Substitutions in a minibinder against an archaeal IS630 family transposase

A phenylalanine projected from a helix of the target, an IS630 family transposase from Archaea, into a cluster of side chains on a 79-residue minibinder. Around it lay leucines, a short loop and several positively charged residues.

Target sequence: MVLRGLYEDKDPNKIIISFDEKVKIAIKEYFGSVYTKERFATYPAKQKVKGLLEMPAGINIKTGKVHYWFYDWKNSFVVIECLEKLLEEYSGKEIYVIMDNWSAHKSYDIKVWNTLHPRMHLVYLPSGASFLNKIERVFSFLSRDVLQNSNFQTVREAMENISNYFDNGGSIMV

Starting binder sequence: SKEEEFRRALREGDADEVFYLLDNMPNPKEFIKSLSPLEIRRLLDLIVVSNASEYGELLQEVFGPDKLERIYFGEVDNQ

Folding the sequences together gives this model.
Amino acid sequence: MVLRGLYEDKDPNKIIISFDEKVKIAIKEYFGSVYTKERFATYPAKQKVKGLLEMPAGINIKTGKVHYWFYDWKNSFVVIECLEKLLEEYSGKEIYVIMDNWSAHKSYDIKVWNTLHPRMHLVYLPSGASFLNKIERVFSFLSRDVLQNSNFQTVREAMENISNYFDNGGSIMV
Amino acid sequence: SKEEEFRRALREGDADEVFYLLDNMPNPKEFIKSLSPLEIRRLLDLIVVSNASEYGELLQEVFGPDKLERIYFGEVDNQ
Repeated sequence: MVLRGLYEDKDPNKIIISFDEKVKIAIKEYFGSVYTKERFATYPAKQKVKGLLEMPAGINIKTGKVHYWFYDWKNSFVVIECLEKLLEEYSGKEIYVIMDNWSAHKSYDIKVWNTLHPRMHLVYLPSGASFLNKIERVFSFLSRDVLQNSNFQTVREAMENISNYFDNGGSIMV
Repeated sequence: SKEEEFRRALREGDADEVFYLLDNMPNPKEFIKSLSPLEIRRLLDLIVVSNASEYGELLQEVFGPDKLERIYFGEVDNQ
């Protein structure tokens, strides 16, 4: 399958999703950045990672709608759950999900799951071609518009700001 | 020449020959700079189909990801 054909597809029964995970959202080192010294009472692991927020997300290429979810880990089962939510959202449609070739995306669990869900079609990109995955532009806009100007103190604060951004159409690309 | 062989292999969609010729050119980055936008798009399509990460990295080194994105998603008539 030629990737350009998916991006140019006009079939209303085909949904094209560009998918990836935004990792380590709101990760800032405490030391020397935006925090007072009184808040350095945390141990070394927290000095490099304030909180672990993972955001798998997918943009519908045809509509510009961004689907996003929040997790505190990432693995094949998180990916499977996201794919199932897409199947529910687009009931009766053929769904093509473009994603990188990370090993968790290609795990045995994903392959077995996919044999039971024939409406889901997984399209993988090599690591040297990540710029061909349109979700990367969505993550760039998120970083520019939300994350770069933020001093999130909690995972909840980060989740709320990100949700407000997408719910107000901050990254719609139609 | 090797350049003519490359362009022929590219037009024919012969990924194995295309990558073989790139591997055996003395200065592949300089040659890649000479490719037209259409040729770059065809090469990117072969890289994706072949899961050929190292050649994707090669193109990024030459053109940068922003230019490659514009070439790939631009209209065919924009040369």

All structures and binding effects described here came from computation rather than measurement. Each variant carried substitutions in the binder and was compared with the reference, the best design so far, which at first was the starting design.

N51D+L68Q+E69D changed a hydrogen bond partner of target N101, a leucine resting against target F131, and a glutamate paired with target R137. The computed outcome was strongly negative for binding, and no reliable bound structure emerged. A polar glutamine may have suited the aromatic ring poorly, although its effect could not be separated from the other two.

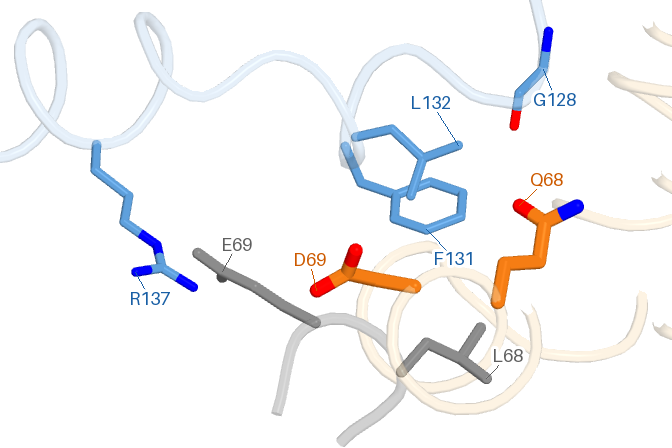
Binder E69D and L68Q near target F131 and R137, with old side chains in gray, new ones in orange and target residues in blue. Here and below, any dashes link polar atoms that lie close in one sampled model; only those that persist from model to model count as bonds in the text.

N51Y+A52L+S53Y enlarged three consecutive residues, which had respectively hydrogen bonded to target N101, grazed P126 and hydrogen bonded to S127. Benchmarked against the reference, the variant ranked far lower for predicted binding. Its placement was uncertain, perhaps because tyrosine could not reproduce the small serine's close fit to the target loop.

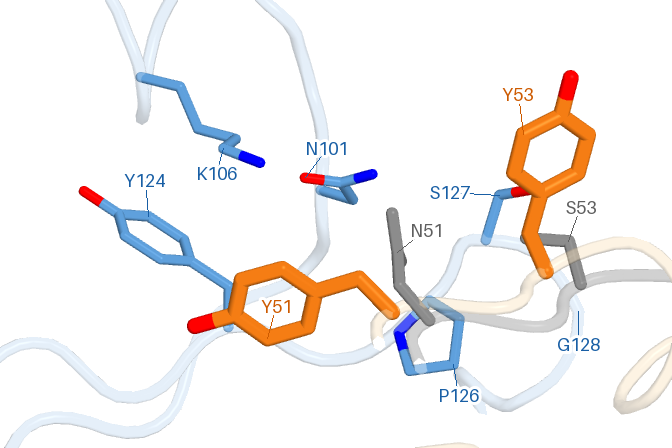
Binder S53Y and N51Y beside target N101, Y124, P126 and S127.

D45E+A52K+L68N+F73L altered the aspartate paired with target R4, the alanine near target P126, the leucine on target F131, and the ring lying against target Y7, L132 and K134. When these were introduced, modelled binding declined sharply and the interface became ill defined. Weakening two hydrophobic contacts at once was a plausible cause.

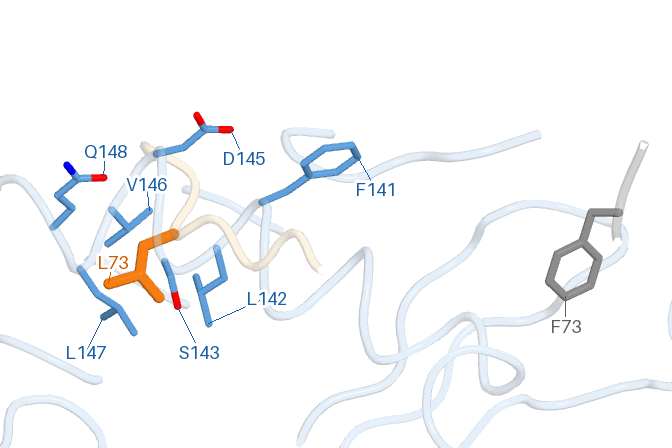
Binder F73L, overlaid on the reference pose, with target F141, L142 and V146.

Q60E+P65K+L68W replaced three residues surrounding target F131, of which the glutamine also hydrogen bonded to the backbone of target G128. The set was predicted to impair binding severely. No dependable complex remained to inspect, but two new charges and a bulky indole may have spoiled the nonpolar seat for the target's ring.

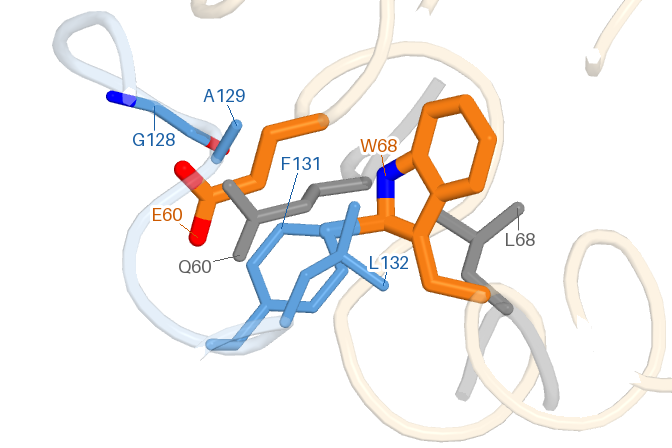
Binder Q60E and L68W around target G128 and F131.

L44M+P65A+D66F changed two residues touching target F131 and an aspartate at the fringe of target R137. Relative to the reference, it was expected to be highly detrimental to binding. The binder had no convincing placement, which suggested that keeping the neighbours of target F131 nonpolar was not sufficient in this combination.

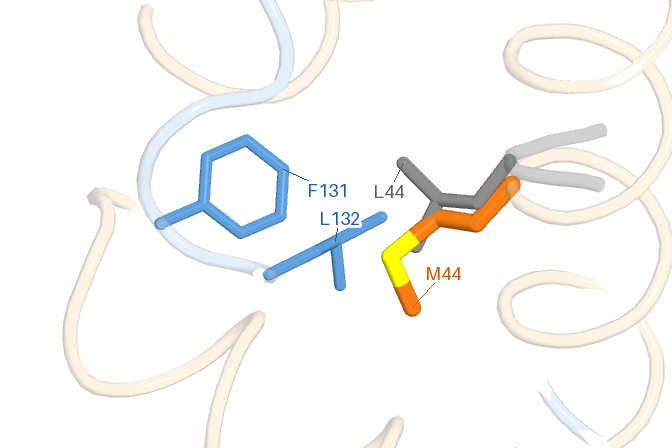
Binder L44M next to target F131 and L132.

L68Y+E69W+F73L put larger aromatics at the contacts with target F131 and R137 and removed the ring beside target Y7. With these present, the binder's hold was predicted to loosen greatly. The bound arrangement was unresolved, so crowding at binder position 68 and lost packing at 73 remained only possibilities.

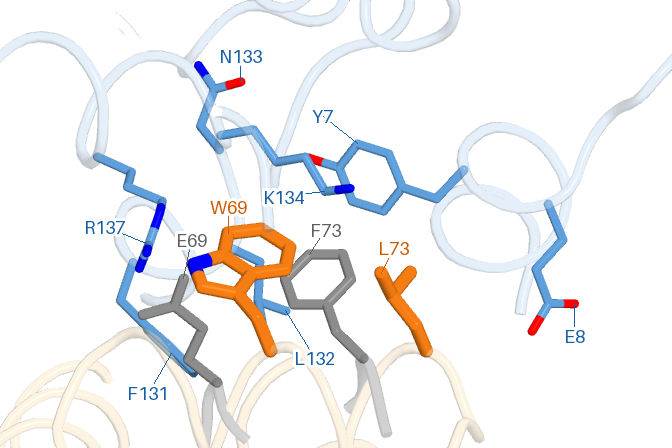
Binder F73L and E69W with target Y7, L132, K134 and R137.

L44G+E57Y+P65H+D66E replaced the leucine and proline on target F131, along with acidic residues that skimmed target S127, G128 and R137. The computed result was heavily negative for binding, with no trustworthy pose. Glycine has no side chain to pack and tends to destabilize helices, making it a reasonable suspect among the four.

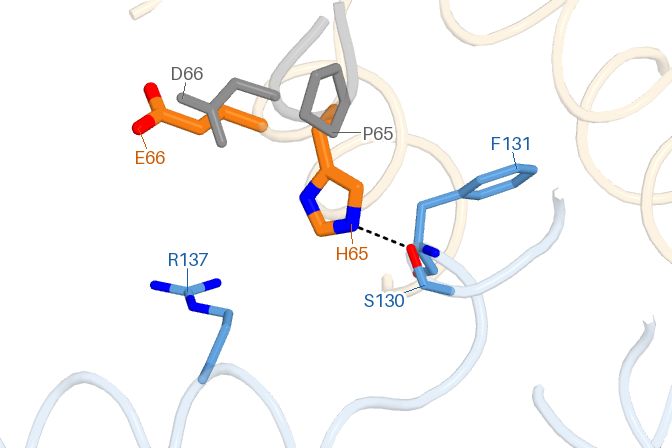
Binder P65H and D66E near target S130, F131 and R137.

D45G+F73V removed the carboxylate paired with target R4 and shrank the side chain against target Y7, L132 and K134. The variant ranked lower than the reference for predicted binding, and its contacts could not be assigned. Losing either the charge pair or the broad aromatic surface could have accounted for the drop.

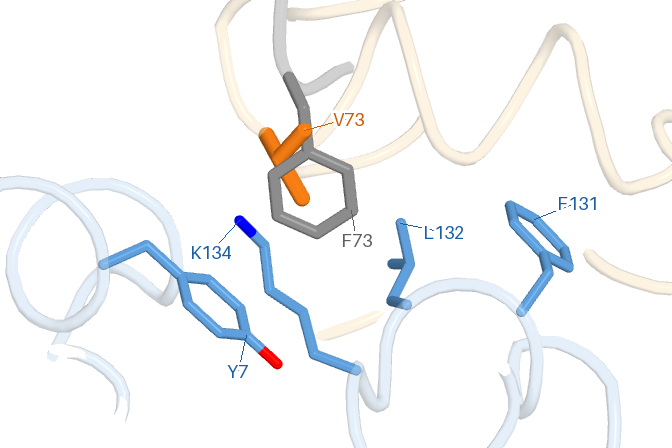
Binder F73V, overlaid on the reference pose, beside target Y7, L132 and K134.

V48A+F73L trimmed the valine touching target L3 and L125 and the phenylalanine touching target Y7, L132 and K134. Once both were introduced, modelled binding fell steeply and no clear docking survived. Both replacements were still nonpolar, so size and shape probably mattered as well as hydrophobicity.

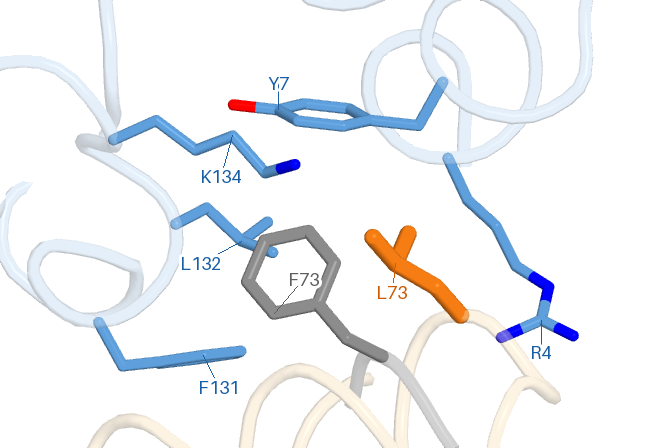
Binder F73L among target R4, Y7, L132 and K134.

Q60W+Y72W+F73V changed the glutamine at target G128 and F131, the phenylalanine at target Y7, and a tyrosine that lay against target L3, R4 and L132 while hydrogen bonding to the R4 backbone. The calculation pointed to badly impaired binding, without a settled pose. Tryptophan lacks the tyrosine hydroxyl, and its larger ring may have fitted neither position.

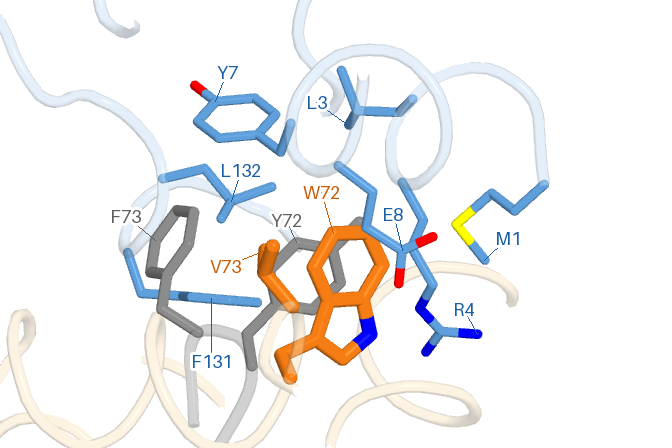
Binder Y72W and F73V facing target L3, R4, Y7 and L132.

R41Q+N51E replaced an arginine close to the like charge of target R4 and the asparagine bonded to target N101. The pair was predicted to be roughly neutral for binding, and the reference was retained. Binder Q41 packed against target R4, and binder E51 formed a salt bridge with target K106. These contacts may have added little because exposed polar groups also interact well with water.

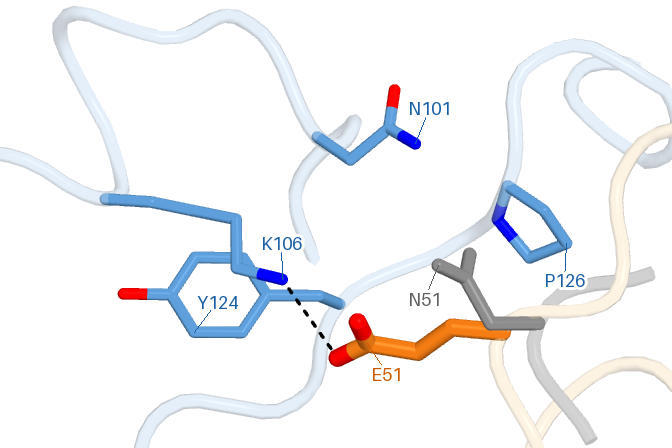
Binder N51E near target N101 and K106.

G56A+F73H added a methyl group where the binder just reached target G128 and swapped the ring against target Y7, L132 and K134 for an imidazole. With both in place, the binder's grip was expected to weaken greatly, and its position on the target became doubtful. The smaller, more polar histidine may have been a poor match for that largely nonpolar patch.

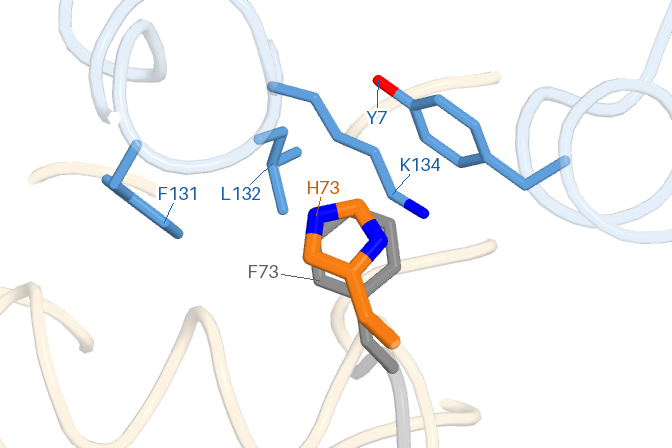
Binder F73H beside target Y7, F131, L132 and K134.

N51H+Y55H+F63Y changed the hydrogen bond partner of target N101 and two helix residues without lasting target contacts. The computed outcome was positive for binding, and the variant became the reference. Binder H51 lay against target Y124 and P126, while binder V48 lost its contact with target L125. The new ring packing may have helped, though binder H55 and Y63, still without lasting contacts, could have acted indirectly.

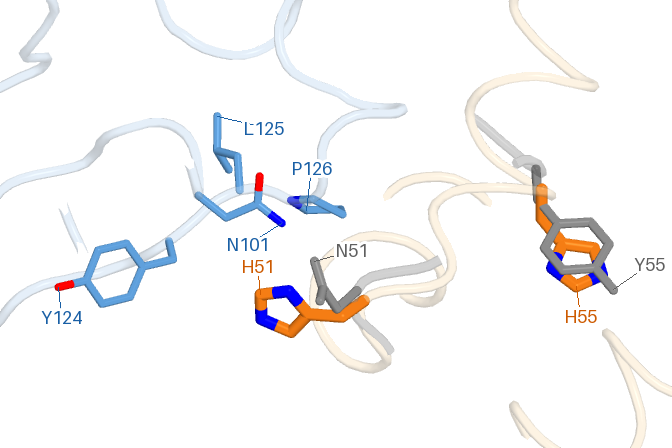
Binder N51H and Y55H with target N101, Y124, L125 and P126.

D45P+H51N+S53Q replaced the aspartate that touched target V2 and paired with R4, the histidine on target Y124 and P126, and the serine bonded to target S127. Against the new reference, the variant ranked far lower for predicted binding and had no well-defined interface. Proline could have both distorted the binder helix and cost it a salt bridge, although the other substitutions may have contributed.

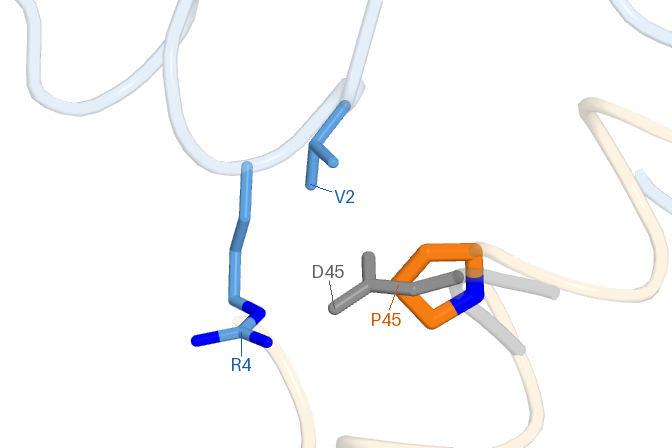
Binder D45P, overlaid on the reference pose, near target V2 and R4.

Q60L+Y72N exchanged two residues that hydrogen bonded to the target backbone, at G128 and R4, and also lay against target F131 and L132 respectively. When the pair was introduced, modelled binding declined steeply, leaving the contacts undetermined. A leucine side chain cannot hydrogen bond and asparagine lacks the reach of tyrosine, so both anchors may have been lost.

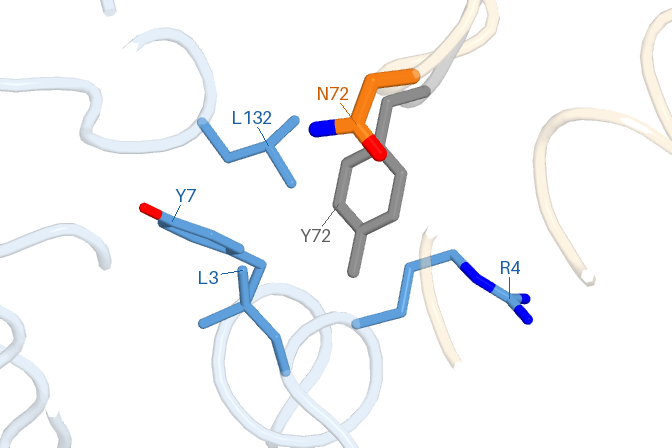
Binder Y72N, overlaid on the reference pose, facing target L3, R4, Y7 and L132.

R42D+E69F reversed the charge of a residue with no persistent target contact and replaced the glutamate paired with target R137. The combination was predicted to improve binding and became the reference. Binder D42 formed a salt bridge with target R4, and binder F69 rested against target K134 and R137. Either could have helped, since an arginine can engage a second carboxylate and long basic side chains offer nonpolar surface to a ring.

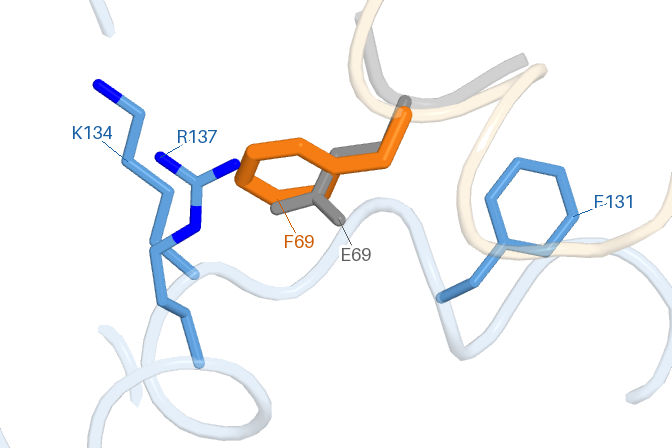
Binder E69F near target F131, K134 and R137.

H51N+G56V+Q60N+F69Q changed the histidine on target Y124 and P126, which by now also bonded to the Y124 backbone, the glycine near target G128, the glutamine at target G128 and F131, and the ring on target K134 and R137. The set was expected to benefit binding and was carried forward as the reference. Binder V56 packed against target P126, G128, A129 and F131. Binder N60 kept the bond to target G128, binder Q69 touched target F131 and bonded to its backbone, and binder N51 only brushed the target. Elsewhere, binder V48 gained contacts with target L125 and P126, while binder S53 traded its bond to the side chain of target S127 for packing. A snugger fit along the target loop may have outweighed the lost contacts, but no single substitution could be credited.

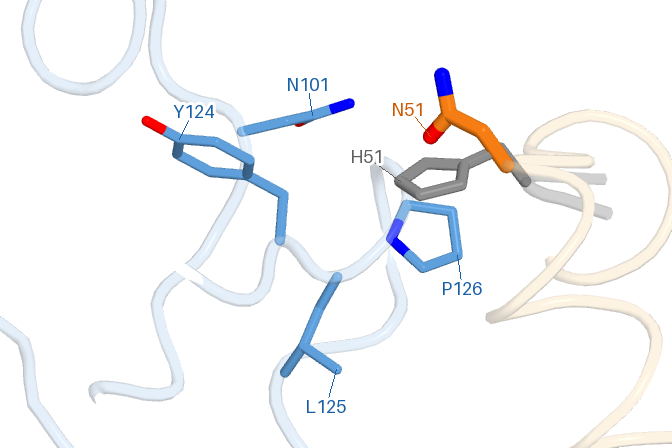
Binder H51N beside target N101, Y124, L125 and P126.

R41A+N51W+Y72I altered two residues at the margins of target R4, N101 and P126, together with the tyrosine that covered target L3, R4, Y7 and L132 and bonded to the R4 backbone. With these present, the binder's hold was predicted to loosen greatly, and no credible complex was obtained. Isoleucine supplies neither a ring nor a hydroxyl, a likely liability, though the bulky tryptophan could also have interfered.

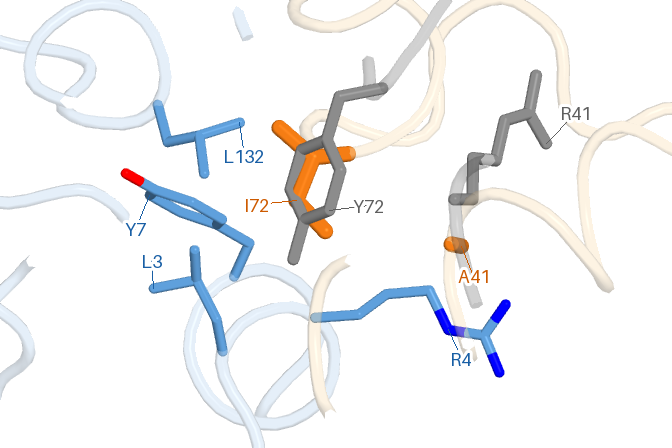
Binder Y72I and R41A with target L3, R4, Y7 and L132.

The best design overall carried R42D+Y55H+G56V+Q60N+F63Y+E69Q, with binder position 51 back at asparagine. It ranked far above the starting design for predicted binding, and its interface was modelled with confidence.

Final binder sequence: SKEEEFRRALREGDADEVFYLLDNMPNPKEFIKSLSPLEIRDLLDLIVVSNASEHVELLNEVYGPDKLQRIYFGEVDNQ

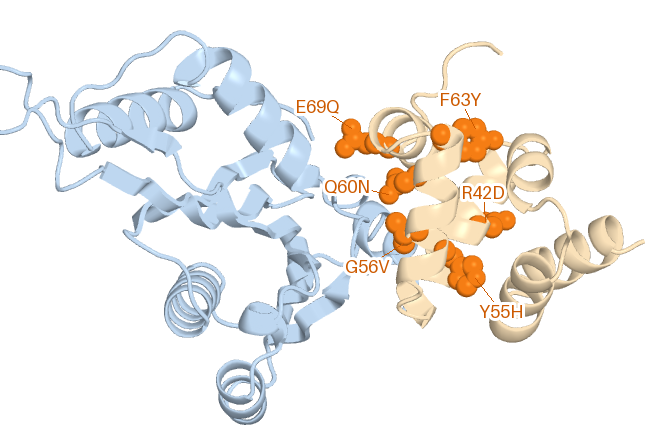
The final complex, with the target in pale blue, the binder in pale orange and side chains that differ from the start as orange spheres.

The predictions favored a binder that surrounded target F131 with modest nonpolar side chains, here L44, V56, P65 and L68, with binder V48 covering target L3, L125 and P126. They favored the aromatic binder residues Y72 and F73 over target Y7 and L132, and acidic ones at 42 and 45 for target R4 and at 75 for target R137. Neutral polar side chains at binder positions 53, 60 and 69 supplied hydrogen bonds to the target backbone, although 69 also accepted phenylalanine and 51 tolerated several residues. The changes to avoid were replacements of binder L44, D45, V48, S53, P65, L68, Y72 or F73. Every variant that altered one of them ranked lower for predicted binding, though always in company with other substitutions.